Minibinder design against 8-oxo-dGTP diphosphatase

The target is 8-oxo-dGTP diphosphatase from a Nanoarchaeota archaeon, or possibly one domain of it.

Target sequence: MKRNVALIVLYDDKKRILLQQRTEDASRLPGYIAFFGGGIEKGETPEDAVKRETLEELNYKLINPKIVLTKQQKGKDFDGTKHVFIEKYDQNQQLILNEGRAMIWTHFDEIEHLKIINHDREIIKLLKLILEPSKAKKTSQERQNQQNTSK

Starting binder sequence: MLIFRLTKEQARRFTEELKRLGINWIMAGNEDDDYAYVQVDPKENGMTEEEIREILRRVLAQE

Here is the predicted structure of the unmutated complex.
Amino acid sequence: MKRNVALIVLYDDKKRILLQQRTEDASRLPGYIAFFGGGIEKGETPEDAVKRETLEELNYKLINPKIVLTKQQKGKDFDGTKHVFIEKYDQNQQLILNEGRAMIWTHFDEIEHLKIINHDREIIKLLKLILEPSKAKKTSQERQNQQNTSK
Amino acid sequence: MLIFRLTKEQARRFTEELKRLGINWIMAGNEDDDYAYVQVDPKENGMTEEEIREILRRVLAQE
């Protein structure tokens, strides 16, 4: 059956994104690090779904999530579409995660050492480029710093 | 791995055709907003680079 999912990537000012770590006894992909999110239900837009899932999984209220990536994937472990949203983490909200899994703030430079499936690694590498401050283009303070090109 | 830098309209048409053909892809925006990057892995899709490029040529020729 084809899956249609909405994924959320909260990011901070320290070049980190929030991911989940599956338990070592998980029935699928034990110990793998993955995105938060879930299936888009009938009648929902991807944005509706990502807001609902983030509140359910993290007790976190998204304000203005931005879609930045769409991935169409047909394979053994996933067949369908991933809609990837970002929002800057609001430190005024407390993250509360259901028992049985962990959340981990992951620095972009550490993903090569983490147990992440290749399809998700591809997404994270693109997110690094999208979130790079030198490519955000528009604050004079950021322009005064070093200019970097994406990979 | 193939990465195509396309106008947003070209990327939309290309990804629609890729989806119709059952081909895996990823599309991302860039900072200039007029272009999108469409990535296709020929090995993942059981195809050659030339087969993917021919699909794009066909899509672009239909303008």

All structures and effects described here come from prediction, with no binding measured.

1. Mutating the binder's isoleucine 26, glutamate 31 and glutamate 44 to leucine is predicted to be harmless, but no help. Neither this variant nor the starting design settles reliably on the target, so extra hydrophobic surface at loop positions 31 and 44 does not appear sufficient. The starting design remains the reference, the best design so far and the basis for the next variant.

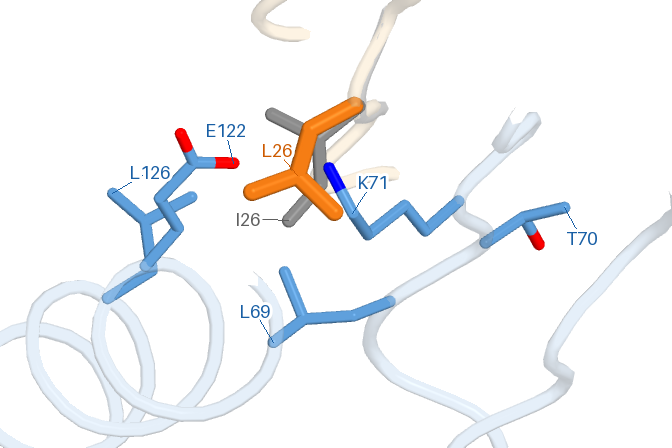
Isoleucine 26 to leucine near target Leu69, Thr70, Lys71, Glu122 and Leu126, with the earlier binder overlaid on the new pose (old side chain gray, new orange, target residues blue). Each close-up shows one of several predicted models, with close polar atoms joined by dashes; a bond that most other predictions lack is treated as absent in the text.

2. Changing methionine 1 to glutamate, methionine 27 to aspartate and glycine 29 to serine is predicted to diminish binding. The binder's placement is uncertain before and after, so contacts cannot explain the decline. None of the mutations is kept.

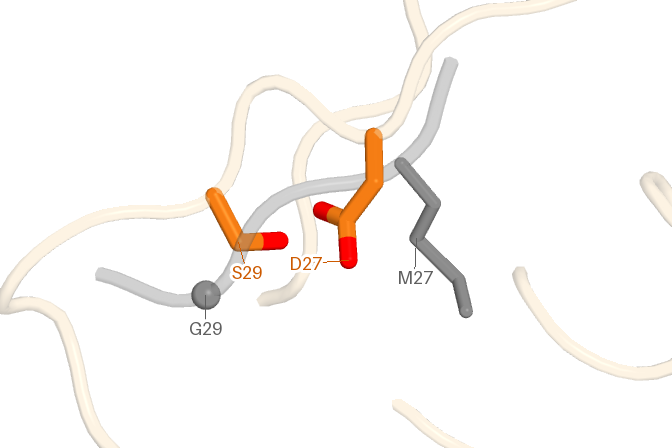
Methionine 27 to aspartate and glycine 29 to serine, with the earlier binder overlaid on the new pose and no target residue close enough to draw.

3. Glutamate 31 to proline is predicted to boost binding. The binder now takes a defined position, with Pro31 grazing target Ile67 and the backbone of binder Met27 hydrogen bonding to target Thr70. Proline restricts the backbone, so it may help by shaping the loop after the binder's second strand more than through its own slight contact. This variant becomes the reference.

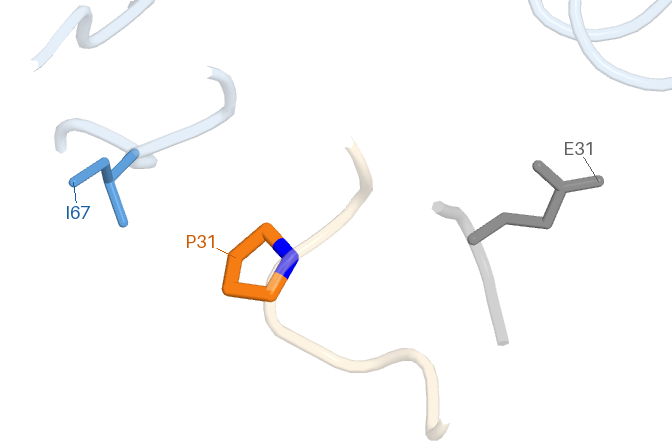
Glutamate 31 to proline beside target Ile67, with the earlier binder overlaid on the new pose.

4. With methionine 27 to arginine, the design is expected to be a stronger binder. Both residues, in the second strand, make the same backbone-to-backbone hydrogen bond with target Thr70. Arginine adds no steady contact of its own, which leaves the gain unexplained. Arg27 is carried forward.

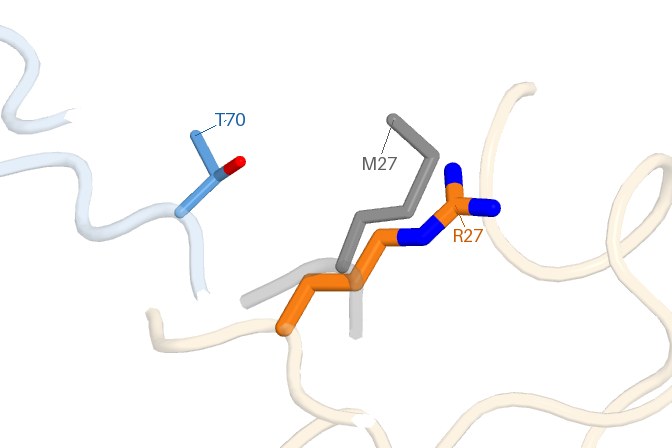
Methionine 27 to arginine beside target Thr70.

5. Combining isoleucine 26 to valine, proline 31 to valine and tyrosine 37 to methionine is predicted to be very harmful. In the reference, binder Ile26 rests against target Leu69, Lys71 and Leu126, Pro31 lies against target Lys66 and Ile67, and Tyr37 has no lasting contact. The variant loses its defined placement. A shorter side chain at 26 and a freer loop are both plausible causes, and the reference stands.

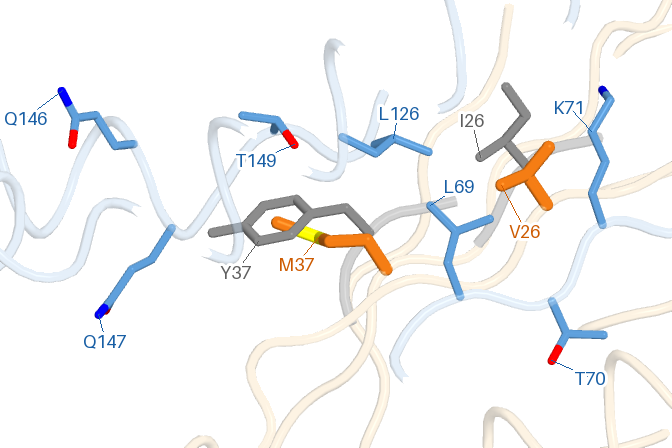
Isoleucine 26 to valine and tyrosine 37 to methionine, with target Leu69, Thr70, Lys71, Leu126, Gln146, Gln147 and Thr149.

6. Arginine 27 to asparagine is predicted to bind worse. The backbone bond to target Thr70 survives, but a salt bridge between binder Asp32 and target Lys66 disappears. Asparagine generally suits strands less well than arginine and may disturb the loop that follows. Arg27 stays.

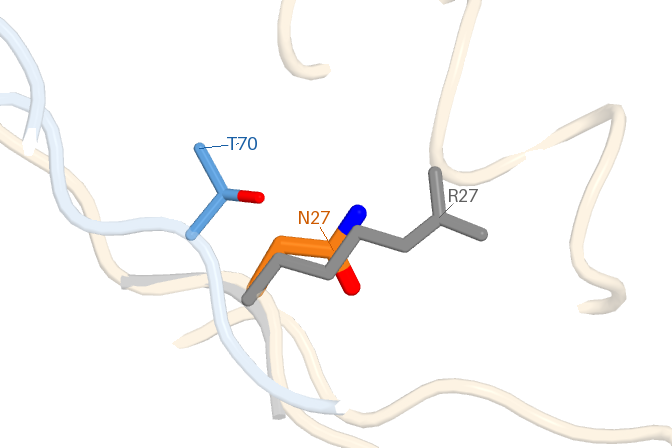
Arginine 27 to asparagine beside target Thr70, with the earlier binder overlaid on the new pose.

7. Glycine 22 to isoleucine, tyrosine 35 to phenylalanine and tyrosine 37 to leucine are together predicted to diminish binding sharply. None of these binder positions steadily touches the target in the reference, yet the variant no longer docks in a dependable way. The damage may be internal, since loop glycines often adopt backbone angles that isoleucine tolerates poorly, but the two third-strand mutations could also be responsible. All are dropped.

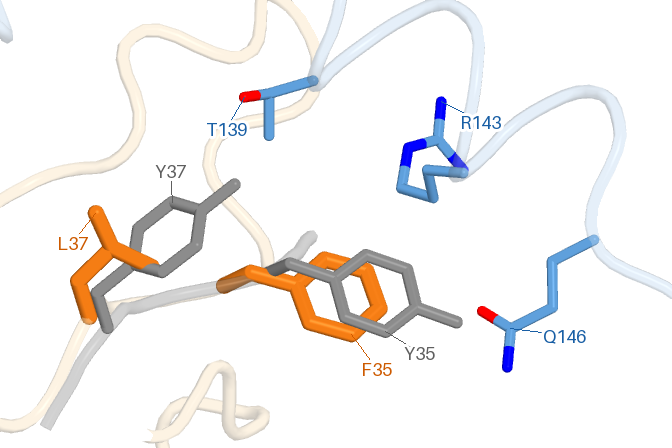
Tyrosine 37 to leucine and tyrosine 35 to phenylalanine, with the variant overlaid on the earlier pose near target Thr139, Arg143 and Gln146.

8. Changing asparagine 24 to serine and asparagine 30 to leucine is predicted to boost binding greatly. Binder Ser24 keeps the hydrogen bond to the backbone of target Lys74 and the contact with Gln73, though it no longer packs against Lys74. Asn30 had no stable partner, whereas Leu30 brushes target Val68, Ile86, Ile130 and Leu131. The binder shifts, bringing its Ala28 onto target Ile130 and its Tyr37 onto Leu129 and Ile130. Better coverage of this hydrophobic patch probably outweighs the loss of the Asp32 salt bridge to target Lys66, though neither mutation is tested alone. Both enter the reference.

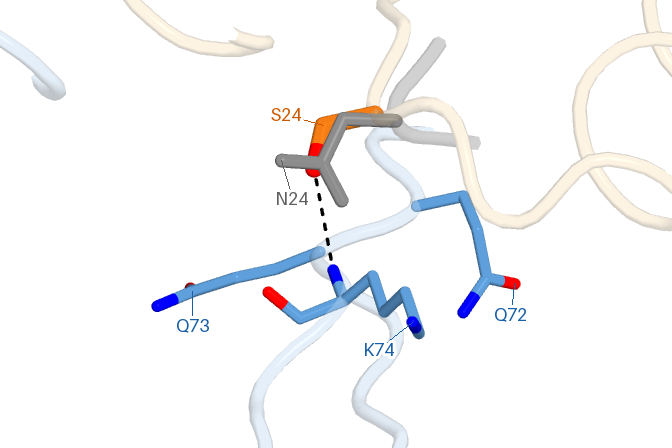
Asparagine 24 to serine beside target Gln72, Gln73 and Lys74.

9. Tyrosine 37 to phenylalanine is expected to give a much weaker binder. Tyr37 lies against target Leu129 and Ile130, but Phe37 holds neither contact and the binder moves. Only a hydroxyl has been removed, and it has no identified hydrogen bond to the target. It may help orient the ring or favor this docking arrangement over another. Tyr37 is retained.

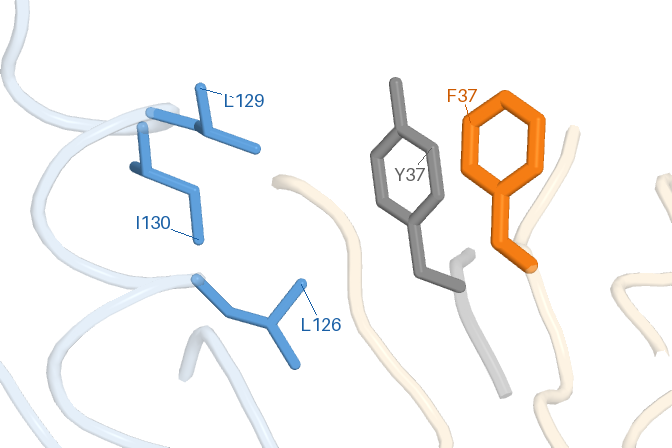
Tyrosine 37 to phenylalanine near target Leu126, Leu129 and Ile130.

10. Glutamate 16 to glycine is predicted to be harmless. This position in the binder's first helix has no persistent target contact with either residue. Glycine tends to destabilize helices, but no cost shows here, and the reference is unchanged.

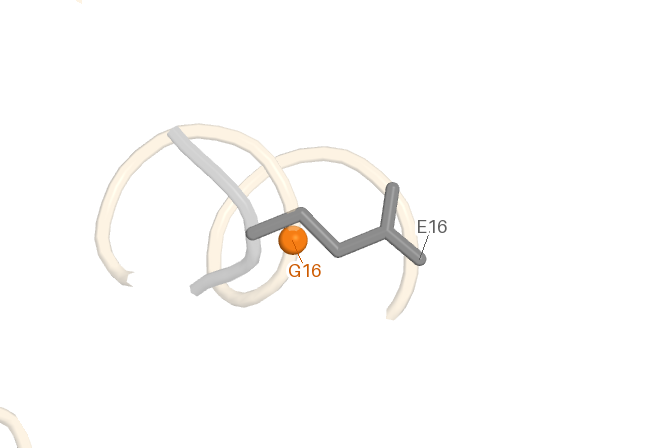
Glutamate 16 to glycine, with no target residue close enough to draw.

11. The variant with alanine 28 to leucine, proline 31 to isoleucine and glutamine 39 to serine is predicted to bind far worse. Binder Ala28 fits against target Leu69, Leu126 and Ile130, while the larger leucine loses Ile130. Ile31 gives up proline's light contacts with target Lys66, Ile67 and Val68. Gln39 hydrogen bonds to target Glu122 and packs against Leu126, whereas serine only skims Leu126. As the binder shifts, its Trp25 leaves target Thr70 and its Tyr37 leaves Leu129 and Ile130. Binder Glu44 gains a salt bridge to target Lys71 and a hydrogen bond and packing with His119, which apparently cannot compensate. Blame cannot be assigned to one mutation, and none is kept.

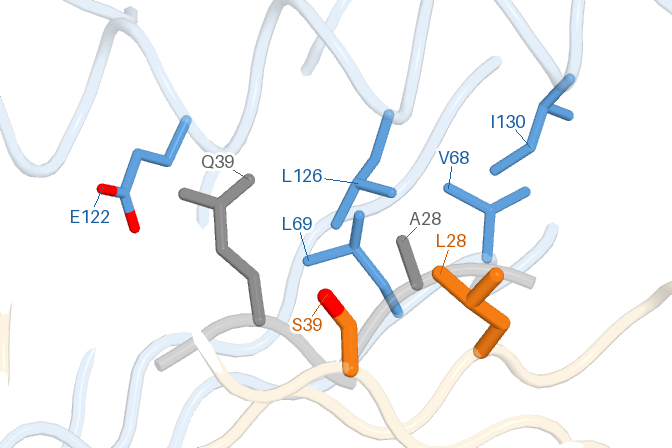
Alanine 28 to leucine and glutamine 39 to serine near target Val68, Leu69, Glu122, Leu126 and Ile130.

12. Lysine 19 to arginine, isoleucine 26 to tyrosine and arginine 27 to phenylalanine are jointly predicted to be very harmful. In the reference, binder Lys19 leans on target Gln72, Ile26 sits among Leu69, Lys71 and Leu126, and Arg27 pairs with the Thr70 backbone. The variant has no reliable placement. Tyrosine may be too bulky for the space Ile26 occupies, though its effect is not isolated. The reference stays.

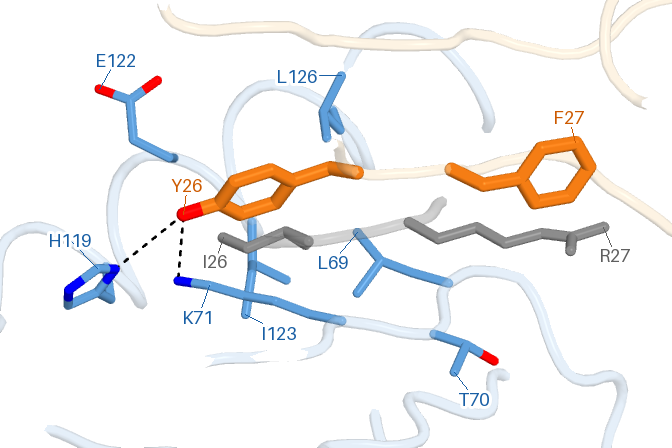
Isoleucine 26 to tyrosine and arginine 27 to phenylalanine, with target Leu69, Thr70, Lys71, His119, Glu122, Ile123 and Leu126.

13. Mutating lysine 19 to serine, aspartate 32 to glutamate and leucine 60 to lysine is predicted to be helpful. Binder Ser19 hydrogen bonds to target Gln72, where lysine only packed. Glu32 forms the salt bridge with target Lys66 that Asp32 had lost, plausibly because it reaches farther. Position 60, in the second helix, has no steady contact either way, while binder Leu30 now settles against target Ile130. The gain belongs to the set, which becomes the reference.

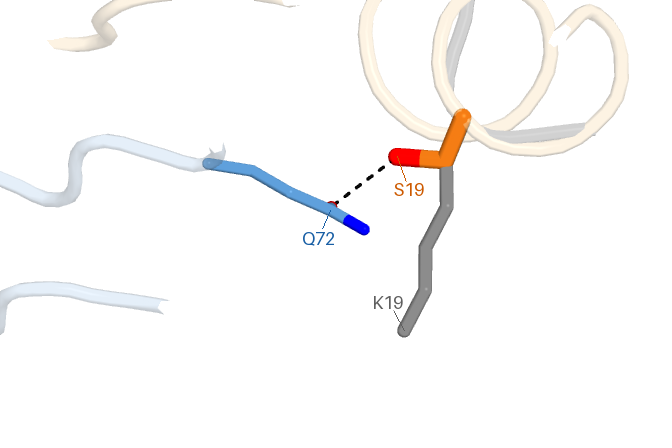
Lysine 19 to serine beside target Gln72, with the earlier binder overlaid on the new pose.

14. Glutamine 62 to alanine is predicted to leave binding about the same. Neither residue, near the end of the binder's second helix, engages the target consistently. The mutation is not adopted.

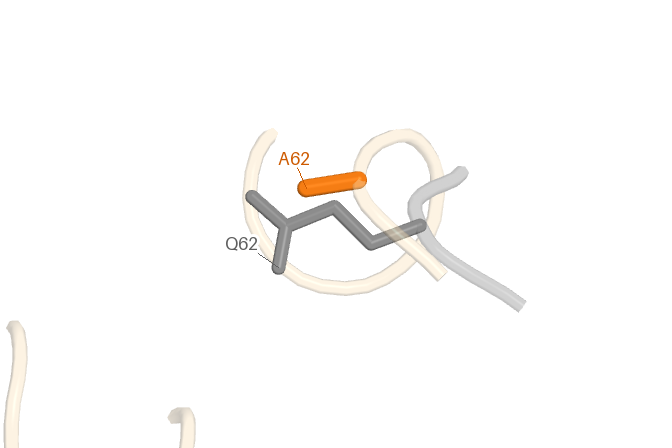
Glutamine 62 to alanine, with no target residue close enough to draw.

15. Phenylalanine 4 to glutamine, arginine 27 to tyrosine and glutamate 44 to threonine are predicted to be harmless in combination. Binder Gln4 gains a hydrogen bond to target Gln147, Tyr27 preserves the backbone bond to Thr70, and Thr44 loses glutamate's faint contacts with target Gln73 and His119. Unless opposing effects cancel, position 27 needs no positive charge and accepts an aromatic ring. The reference holds.

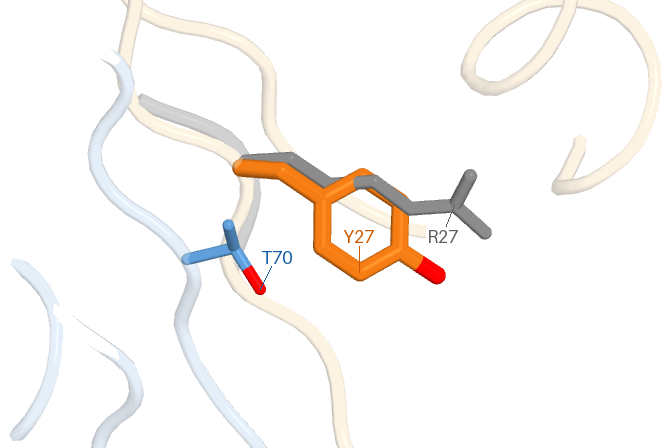
Arginine 27 to tyrosine beside target Thr70.

16. With threonine 15 to serine, the design is predicted to bind about as well as the reference. Neither side chain in the first helix makes a lasting target contact. Binder Asp41 no longer sits close to the similarly charged target Glu122, but that relief brings no clear benefit. Thr15 stays.

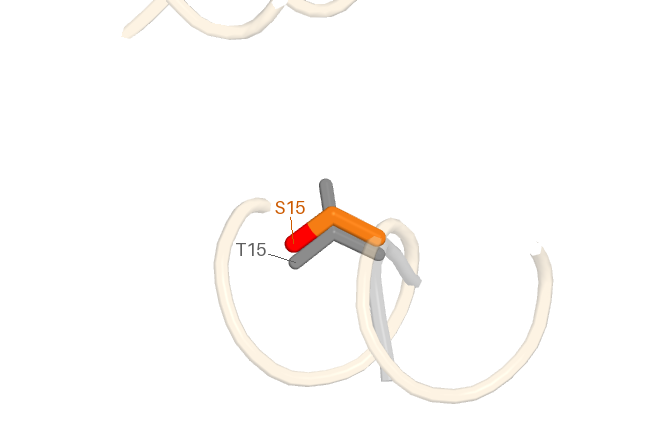
Threonine 15 to serine, with no target residue close enough to draw.

17. Isoleucine 3 to leucine is expected to make neither a stronger nor a weaker binder. Ile3, in the first strand, has no steady partner, while Leu3 forms a hydrogen bond involving backbone with target Gln144. The binder shifts, its Asp33 forms a salt bridge with target Lys137, and its Asp41 again parts from Glu122. These new contacts with the target's polar C-terminal stretch seem to add little, and the mutation is not kept.

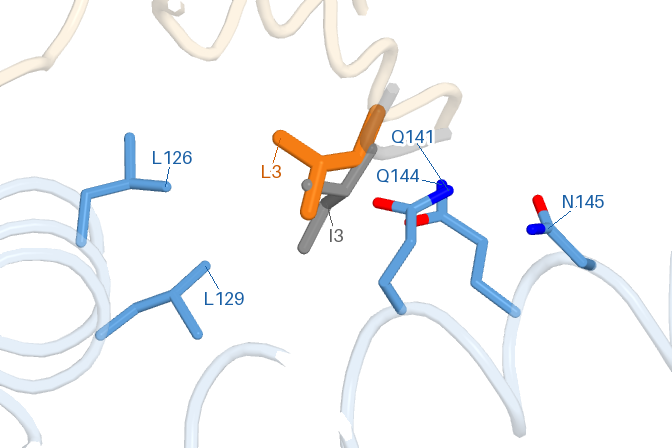
Isoleucine 3 to leucine, with target Leu126, Leu129, Gln141, Gln144 and Asn145.

The best design is variant 13, which carries Ser19, Ser24, Arg27, Leu30, Pro31, Glu32 and Lys60. It is predicted to bind far better than the starting design, with a confidently modelled interface.

Final binder sequence: MLIFRLTKEQARRFTEELSRLGISWIRAGLPEDDYAYVQVDPKENGMTEEEIREILRRVKAQE

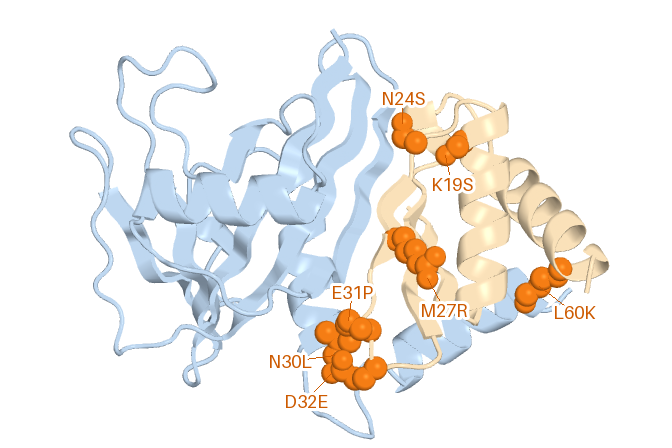
The final complex, with the target pale blue, the binder pale orange and side chains that differ from the start as orange spheres.

The predictions favor a binder that pairs a strand with the target's strand from Lys66 to Lys74 and covers the neighboring hydrophobic helix face. Binder Trp25, Arg27 and Gly29 make backbone hydrogen bonds to target Gln72, Thr70 and Val68, respectively, and the Trp25 side chain lies over Thr70 and Gln72. At position 27, arginine does better than methionine or asparagine, and tyrosine appears tolerated. Pro31 is favored in the following loop.

The favored packing puts a medium aliphatic residue, Ile26, against target Leu69, Lys71 and Leu126, and a small one, Ala28, against Leu69 and Ile130. Binder Leu30 and Gln39 cover target Ile130 and Leu126, respectively. Position 37 calls for tyrosine against Leu129 and Ile130, since even phenylalanine is predicted to be very harmful.

Around the edge, the best design uses small hydrogen-bonding residues, Ser19 for target Gln72 and Ser24 for the Lys74 backbone. Binder Glu32 and Arg5 form salt bridges with target Lys66 and Glu142, though Arg5 is never varied.

The predictions argue against replacing Tyr37 or putting asparagine at 27. More tentatively, because these mutations come only in groups, they discourage resizing Ile26, enlarging Ala28, shortening Gln39 and replacing Gly22 or Pro31. Extra polar contacts with the target's C-terminal stretch, and separating binder Asp41 from target Glu122, show no predicted gain.